Substitutions in a minibinder against a polyketide cyclase / dehydrase and lipid transport protein

Target sequence: MDPMTGPDPTPETTSTDATPTSKVVSASREIAAPADVIFELIANPVAQVRWDGNDNLAAAPVDERIHNRGDMFAMILTTEGQVRENHVVEFEEGRRIAWMPAEPGRPPFGQLWRWELEPIDPQHTLVTHTYDWTRLETHVPMRVARAEATGVANLAASLDRLAELAEAVESG

Starting binder sequence: GSRILTKEETRALGKELFKEFGVDDERIFESLARILAEMKLNYDEARKEFIESLEFYKRHPGY

Backbone model:
Amino acid sequence: MDPMTGPDPTPETTSTDATPTSKVVSASREIAAPADVIFELIANPVAQVRWDGNDNLAAAPVDERIHNRGDMFAMILTTEGQVRENHVVEFEEGRRIAWMPAEPGRPPFGQLWRWELEPIDPQHTLVTHTYDWTRLETHVPMRVARAEATGVANLAASLDRLAELAEAVESG
Amino acid sequence: GSRILTKEETRALGKELFKEFGVDDERIFESLARILAEMKLNYDEARKEFIESLEFYKRHPGY
């Protein structure tokens, strides 16, 4: 439950301090495109190479759109052809999609990437991108360090590139 | 040695190794150095952990 029942900000409430929010980062952007256009770019792994702001994706080996919670899609990373399996854990067509990365054949580590689309009008959508690593359980120091280092700038880069792609579709 | 490095000594070692590996990512450095300092390591252990971490970093972009 949100402790803010009115317009007041969250920080004055009890234990919702900055520590849990430091493991959840988000960025938002209004994109001048319909939600369904934007969602297609997000839900198609082949398109992720063009907009992903972490700059570590080389290809999607299978050209197949995500359709349901429980789907898995693979991405080939820029380093030595390594593969990341992404397990879709949230899916609402045109509105929401989230996935959790894993090494091939292994359960997800606990990081979650989320996209949320809120139509403003037929030509404009508020898009929110979230990185949530609150459930990351690992003994690998660099994996923790990388999670801590993922910030708003990485999310904003994805949003900016996604906007460029989606807005180009609308103008073309 | 078996002496536990201070936080400052751990950071200095990490900065040297990041430079040696050509990794110029201050946010990653700050986080990793803090984590390894909290592990209370001697020099050989800290050097091993930094090297293994930097090798992991180069092989697992975005993880």

All structures and outcomes were computed, and none was measured by experiment.

Trial 1. Versus the starting design, S31A was predicted to bind about equally well. In the binder's second helix, S31 had touched target A145 and E148 and hydrogen-bonded to the latter. Alanine kept only the A145 contact, and binder G62 lost its backbone hydrogen bond to target R84. Neither bond appeared essential, and the starting design was retained.

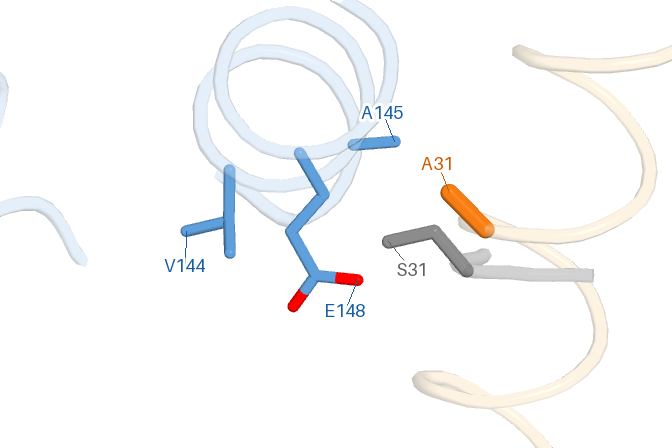
S31A near target V144, A145 and E148, with the old side chain gray, the new one orange and target residues blue. Here and below, any dashes link polar atoms that lie close in one sampled model; only those that persist from model to model count as bonds in the text.

Trial 2. The L32Y/R34F variant, modelled with the target, seemed a far weaker binder. It could not be placed reliably. Binder L32 had rested against the nonpolar target residues P141, M142 and A145, while R34 formed a salt bridge with target E148. Crowding by tyrosine, loss of the charge pair, or both could have been responsible.

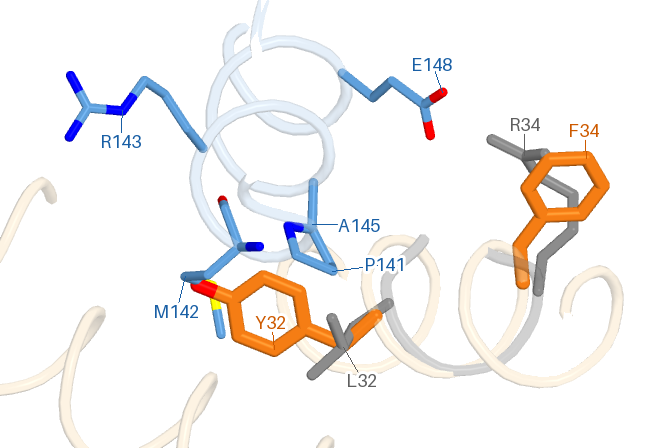
L32Y/R34F overlaid on the earlier pose, near target P141, M142, A145 and E148.

Trial 3. R59K/Y63D was predicted to make the binder engage the target better. At the binder's C-terminus, Y63 had lain against target R84 and P101. Aspartate formed salt bridges with target R84 and R143, hydrogen-bonded to Q111 and contacted P101 and F109. In the third helix, K59 only grazed target Q82, to which R59 had made a backbone hydrogen bond. Charge pairing was the likelier source of the gain, although it was not isolated. Both substitutions were carried forward.

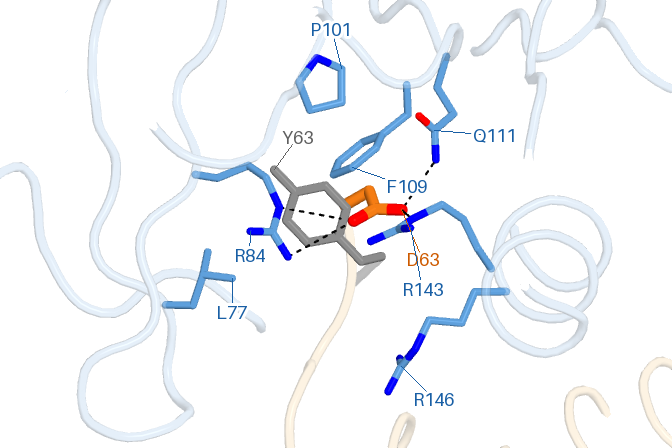
Y63D among target R84, P101, F109, Q111 and R143.

Trial 4. Against the best design so far, I35V/S53P lost heavily on predicted affinity. No dependable arrangement of the complex emerged. Binder I35 had covered target V144 and A145, and S53 had touched target M142. Valine offers less nonpolar surface, and proline may have disrupted the third helix, but their effects were not separated.

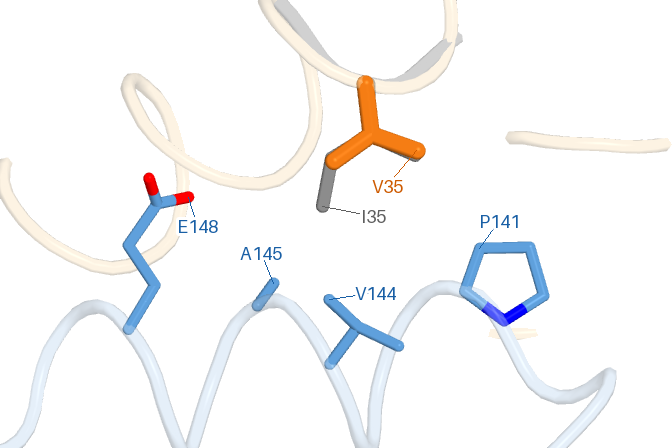
I35V overlaid on the earlier pose, near target P141, V144, A145 and E148.

Trial 5. L32F was predicted to lower affinity sharply. Phenylalanine met the same target residues as leucine (P141, M142 and A145), but binder L36 lost contact with target P141, and binder D63 no longer rested against target Q111. The ring was probably too bulky for this site and shifted the surrounding interface.

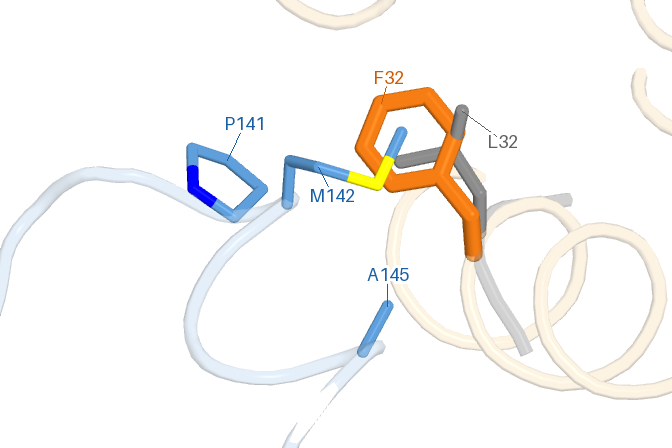
L32F beside target P141, M142 and A145.

Trial 6. Versus the best design so far, S31A/D63Q was predicted to bind worse. Binder A31 still touched target A145 and E148, without serine's hydrogen bond. Neutral Q63 gave up the salt bridges to target R84 and R143 and the hydrogen bond to Q111, retaining only marginal contacts. Since S31A alone had mattered little, D63Q was the more probable cause.

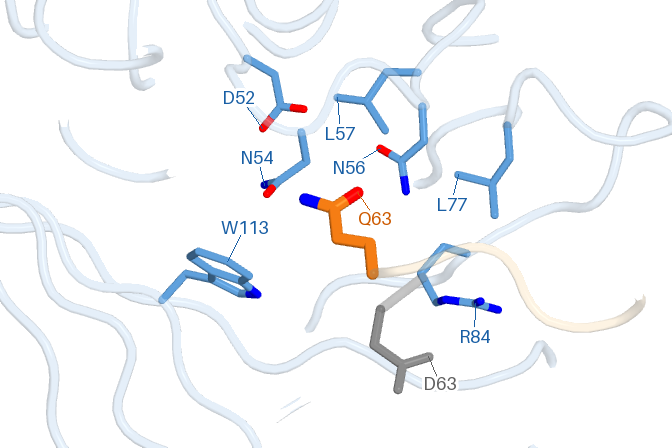
D63Q near target N54, N56, R84 and W113.

Trial 7. In the modelled complex, I28V/P61I appeared to be a weaker binder. Valine preserved the contacts of binder I28 with target M142, R146 and A149. In the binder's terminal loop, P61 had touched target N56, L77 and T79, with a backbone hydrogen bond to R146, whereas isoleucine reached only T79. Binder D63 also lost its hold on target Q111. Proline's rigidity may have helped position the loop, though the smaller valine could also have contributed.

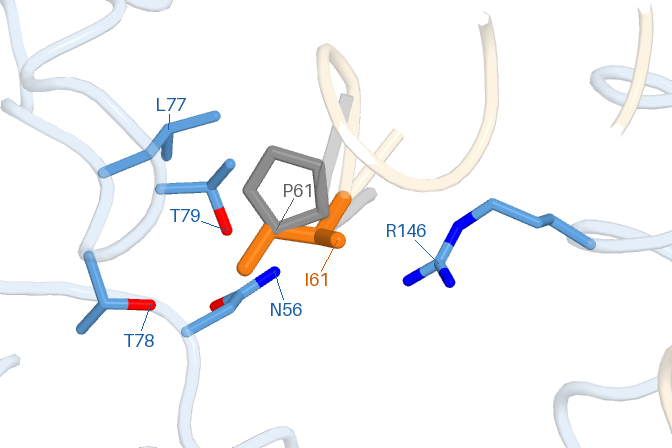
P61I near target N56, L77, T79 and R146.

Trial 8. R27Y/I28Y made predicted binding much worse. Binder R27 had hydrogen-bonded to target N154 and the backbone of A149, whereas tyrosine merely leaned on A149. Y28 met target A145 and R146 but left M142 and A149. Binder L32 and Y57 also lost target M142, and F56 lost target V140. New contacts, including a hydrogen bond from binder H60 to target R84, evidently did not compensate. The rings may have displaced the helices from M142.

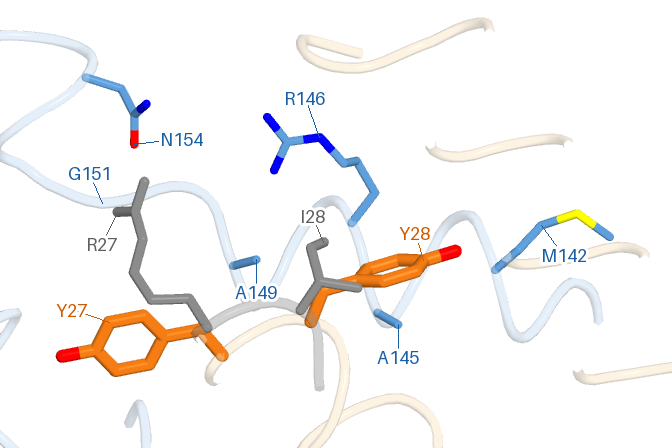
R27Y/I28Y near target M142, A145, R146, A149 and N154.

Trial 9. The R27E/P61Q variant fell behind the best design so far on computed affinity. Binder E27 lost arginine's hydrogen bonds and scarcely reached target A149. Q61 only brushed the target surface that proline had occupied, and lacked its backbone hydrogen bond to R146. Binder L32 also parted from target A145, although I35 gained target P141. Either substitution could have loosened the interface.

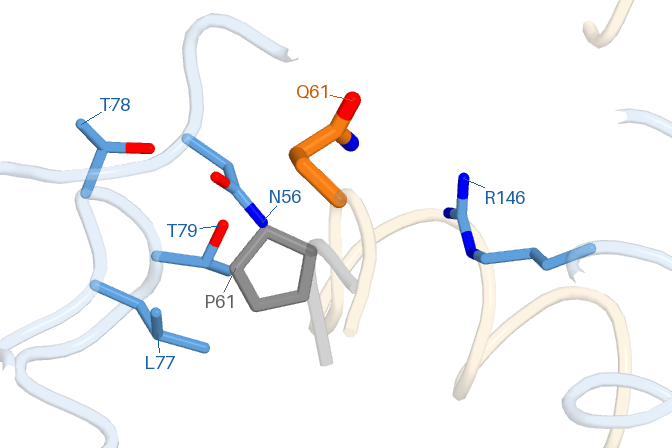
P61Q near target N56, L77, T79 and R146.

Trial 10. I28R/P61I was predicted to be strongly affinity-lowering. The calculation did not settle on a bound position. Arginine replaced an isoleucine that had touched target M142, R146 and A149, potentially placing like charges together at R146. P61I had done less harm alongside valine in trial 7, suggesting that the long, charged side chain at binder position 28 added to the damage.

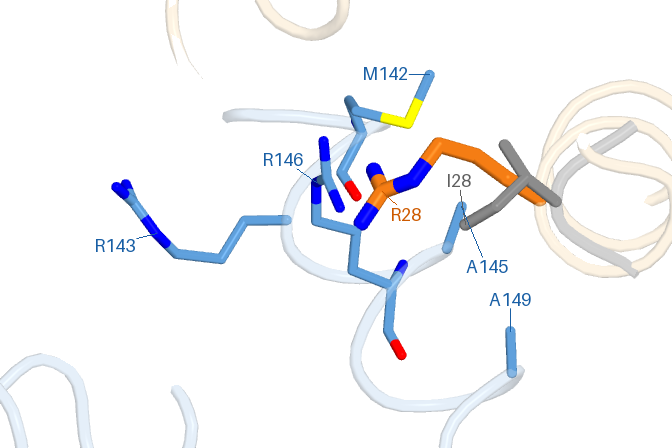
I28R overlaid on the earlier pose, near target M142, R143, R146 and A149.

Trial 11. Versus the best design so far, I28K/L32W/Y57M was expected to bind far worse. Its placement on the target was too uncertain to assign contacts. All the replaced residues had touched target M142, and binder I28 and Y57 had also met target R146. Added charge, added bulk and loss of the tyrosine ring were each plausible causes.

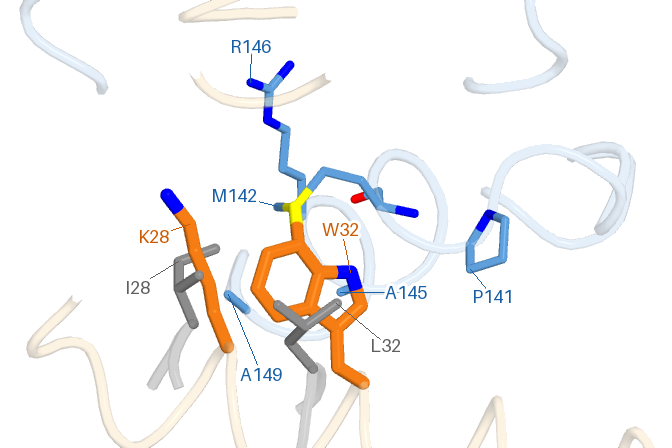
I28K/L32W near target P141, M142, A145, R146 and A149.

Trial 12. The H60D variant, modelled with the target, seemed a stronger binder. In the terminal loop, aspartate kept histidine's backbone hydrogen bond to target R146 and added salt bridges to R84 and R143. Backbone hydrogen bonds also appeared between binder K59 and target T79, and between binder D63 and target W113. Attraction to the arginines apparently outweighed any repulsion from nearby target E103. H60D was carried forward.

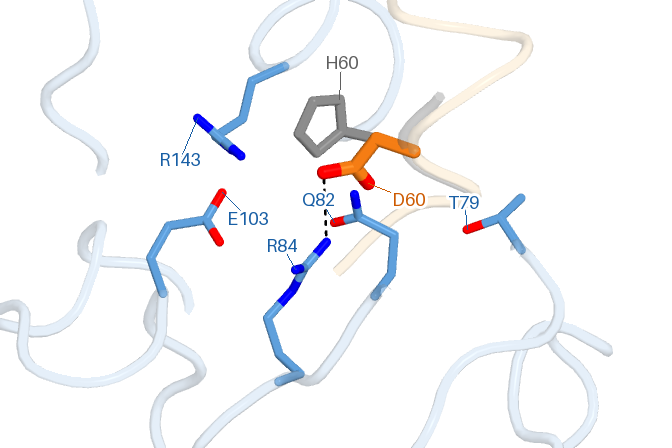
H60D near target R84, E103 and R143.

Trial 13. I28Y/Y57A/P61T was predicted to weaken binding greatly. Binder Y28 again missed target M142, A57 lost M142 and hardly reached R146, and T61 exchanged proline's contacts for a backbone hydrogen bond to target N56. Binder L32 also left target M142, and D60 lost its salt bridge to target R143. Gains elsewhere, including a salt bridge from binder D25 to target R146, did not offset what looked like an uncovering of M142.

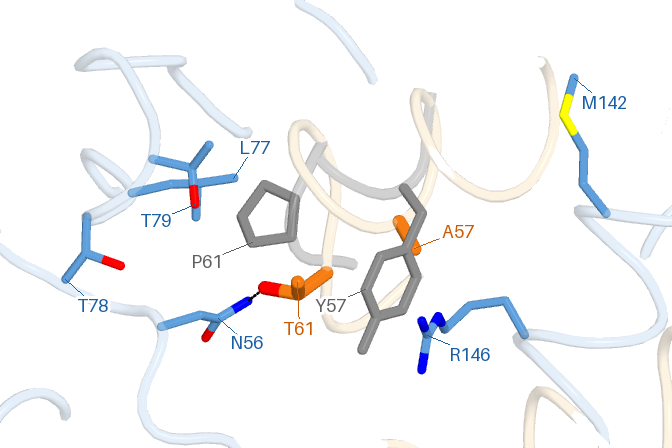
Y57A/P61T near target N56, L77, T79, M142 and R146.

Trial 14. Against the best design so far, G62D lost by a wide margin on predicted affinity. Aspartate kept glycine's backbone hydrogen bond to target N56 but not the one to R84, and binder D60 lost its salt bridge to target R143. The R84 bond had seemed dispensable in trial 1, so the larger problem may have been a loop shape that required glycine's flexibility or small size.

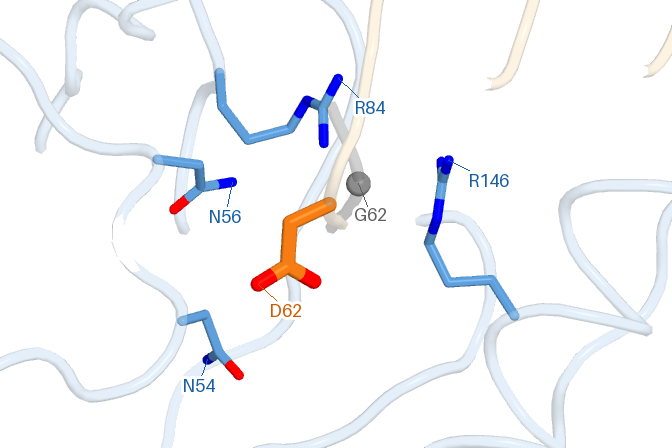
G62D near target N54, N56, R84 and R146.

Trial 15. R27K/K59E/D63Q roughly preserved predicted affinity. Binder K27 touched target A149 without arginine's hydrogen bond, and E59 kept the backbone bond to target T79. Q63 traded aspartate's salt bridges for contact with target W113 and a hydrogen bond to T150, while binder D60 lost its pairing with target R143. The contacts did not clearly explain the tie, which tempered the case for D63 from trial 6. The variant was not adopted.

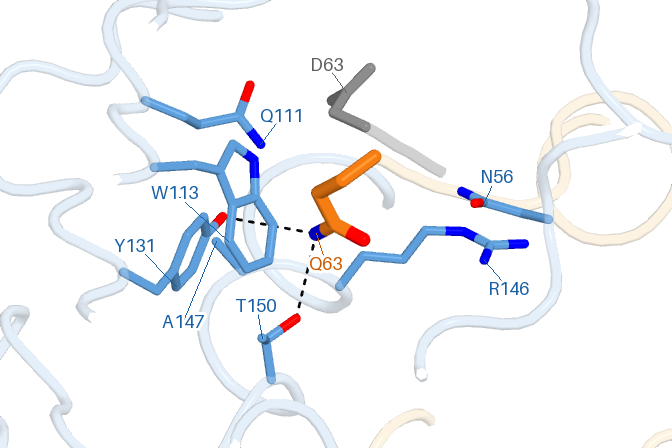
D63Q near target Q111, W113, R146 and T150.

Trial 16. Versus the best design so far, S31A was predicted to bind about as well. Alanine retained contact with target A145 and E148 and lost only the hydrogen bond to E148. As in trial 1, the hydroxyl seemed to contribute little, and the best design so far was unchanged.

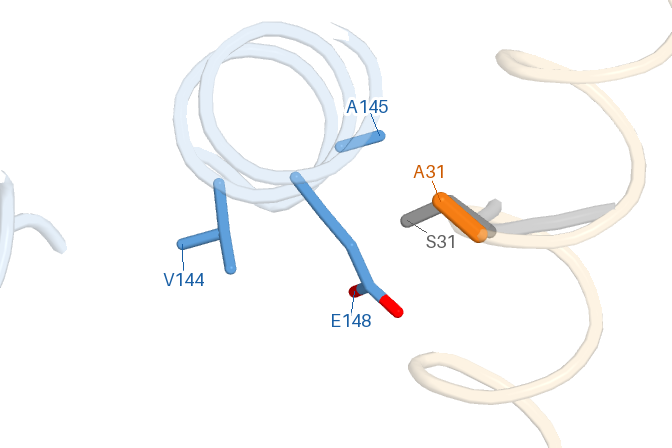
S31A beside target V144, A145 and E148.

Trial 17. Modelled in complex, S31A/E49W/K58F appeared to be a stronger binder. Binder A31 behaved as in trial 16. In the third helix, W49 lay against target P141, which glutamate had only skimmed, while F58 remained as peripheral to target T79 as lysine had been. Tryptophan covering the nonpolar proline ring was the most plausible explanation, but it was not separated from K58F. All three substitutions were carried forward.

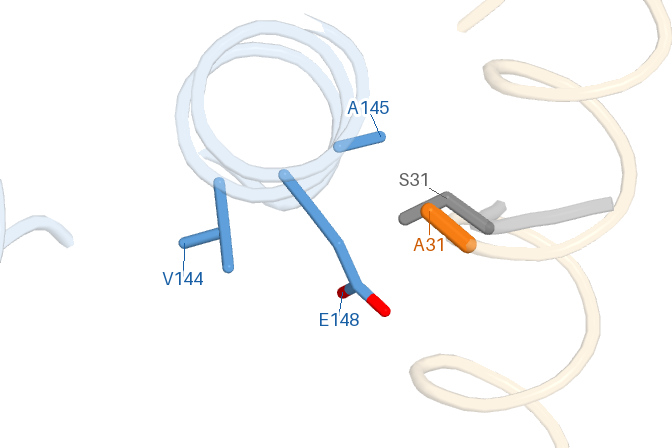
S31A near target V144, A145 and E148.

Trial 18. R27Y/D60M was predicted to make the binder attach far less well. The model gave no trustworthy binding geometry. Methionine could not replace the salt bridges from binder D60 to target R84 and R143, and tyrosine had previously failed to reproduce the hydrogen bond from binder R27 to the target A149 backbone. Both losses may have contributed.

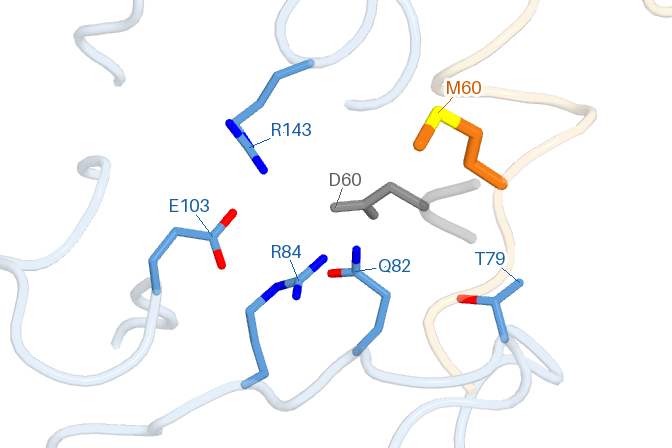
D60M overlaid on the earlier pose, near target R84, E103 and R143.

The best design overall came from trial 17 and carried S31A/E49W/K58F/R59K/H60D/Y63D. It had a confidently modelled interface and was predicted to bind far better than the starting design.

Final binder sequence: GSRILTKEETRALGKELFKEFGVDDERIFEALARILAEMKLNYDEARKWFIESLEFYFKDPGD

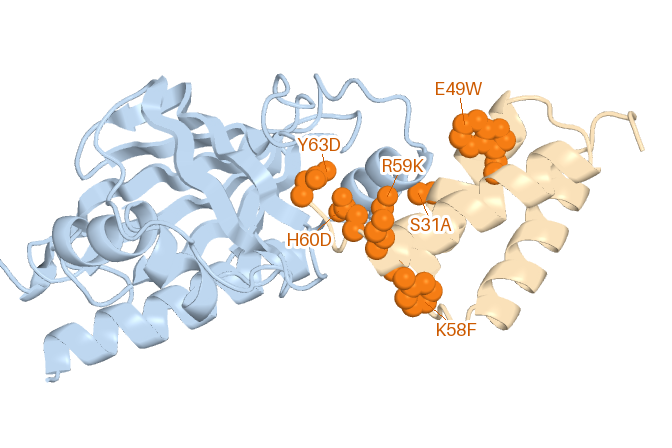
The final complex, with the target pale blue, the binder pale orange and the side chains that differ from the start as orange spheres.

The predictions favored a close nonpolar fit around the target helix spanning P141 to A149. Binder I28, L32, S53, F56 and Y57 surrounded target M142, I35 covered target V144 and A145, and L36 and W49 met target P141. Medium-sized aliphatic side chains suited binder positions 28 and 32, and position 31 accepted serine or alanine. Binder R27 and R34 supplied polar contacts to the target A149 backbone and E148, although a variant with K27 was tolerated.

In the binder's terminal loop, the predictions favored aspartate facing target R84 and R143, clearly at position 60 and less conclusively at 63, with proline and glycine retained between them. Negative charge was not useful everywhere, as G62D showed. Designs fared poorly with aromatic residues at binder position 32 or aspartate at 62. In combination with other substitutions, they also fared poorly with aromatic or basic residues at 28, proline at 53, or replacement of Y57 or P61.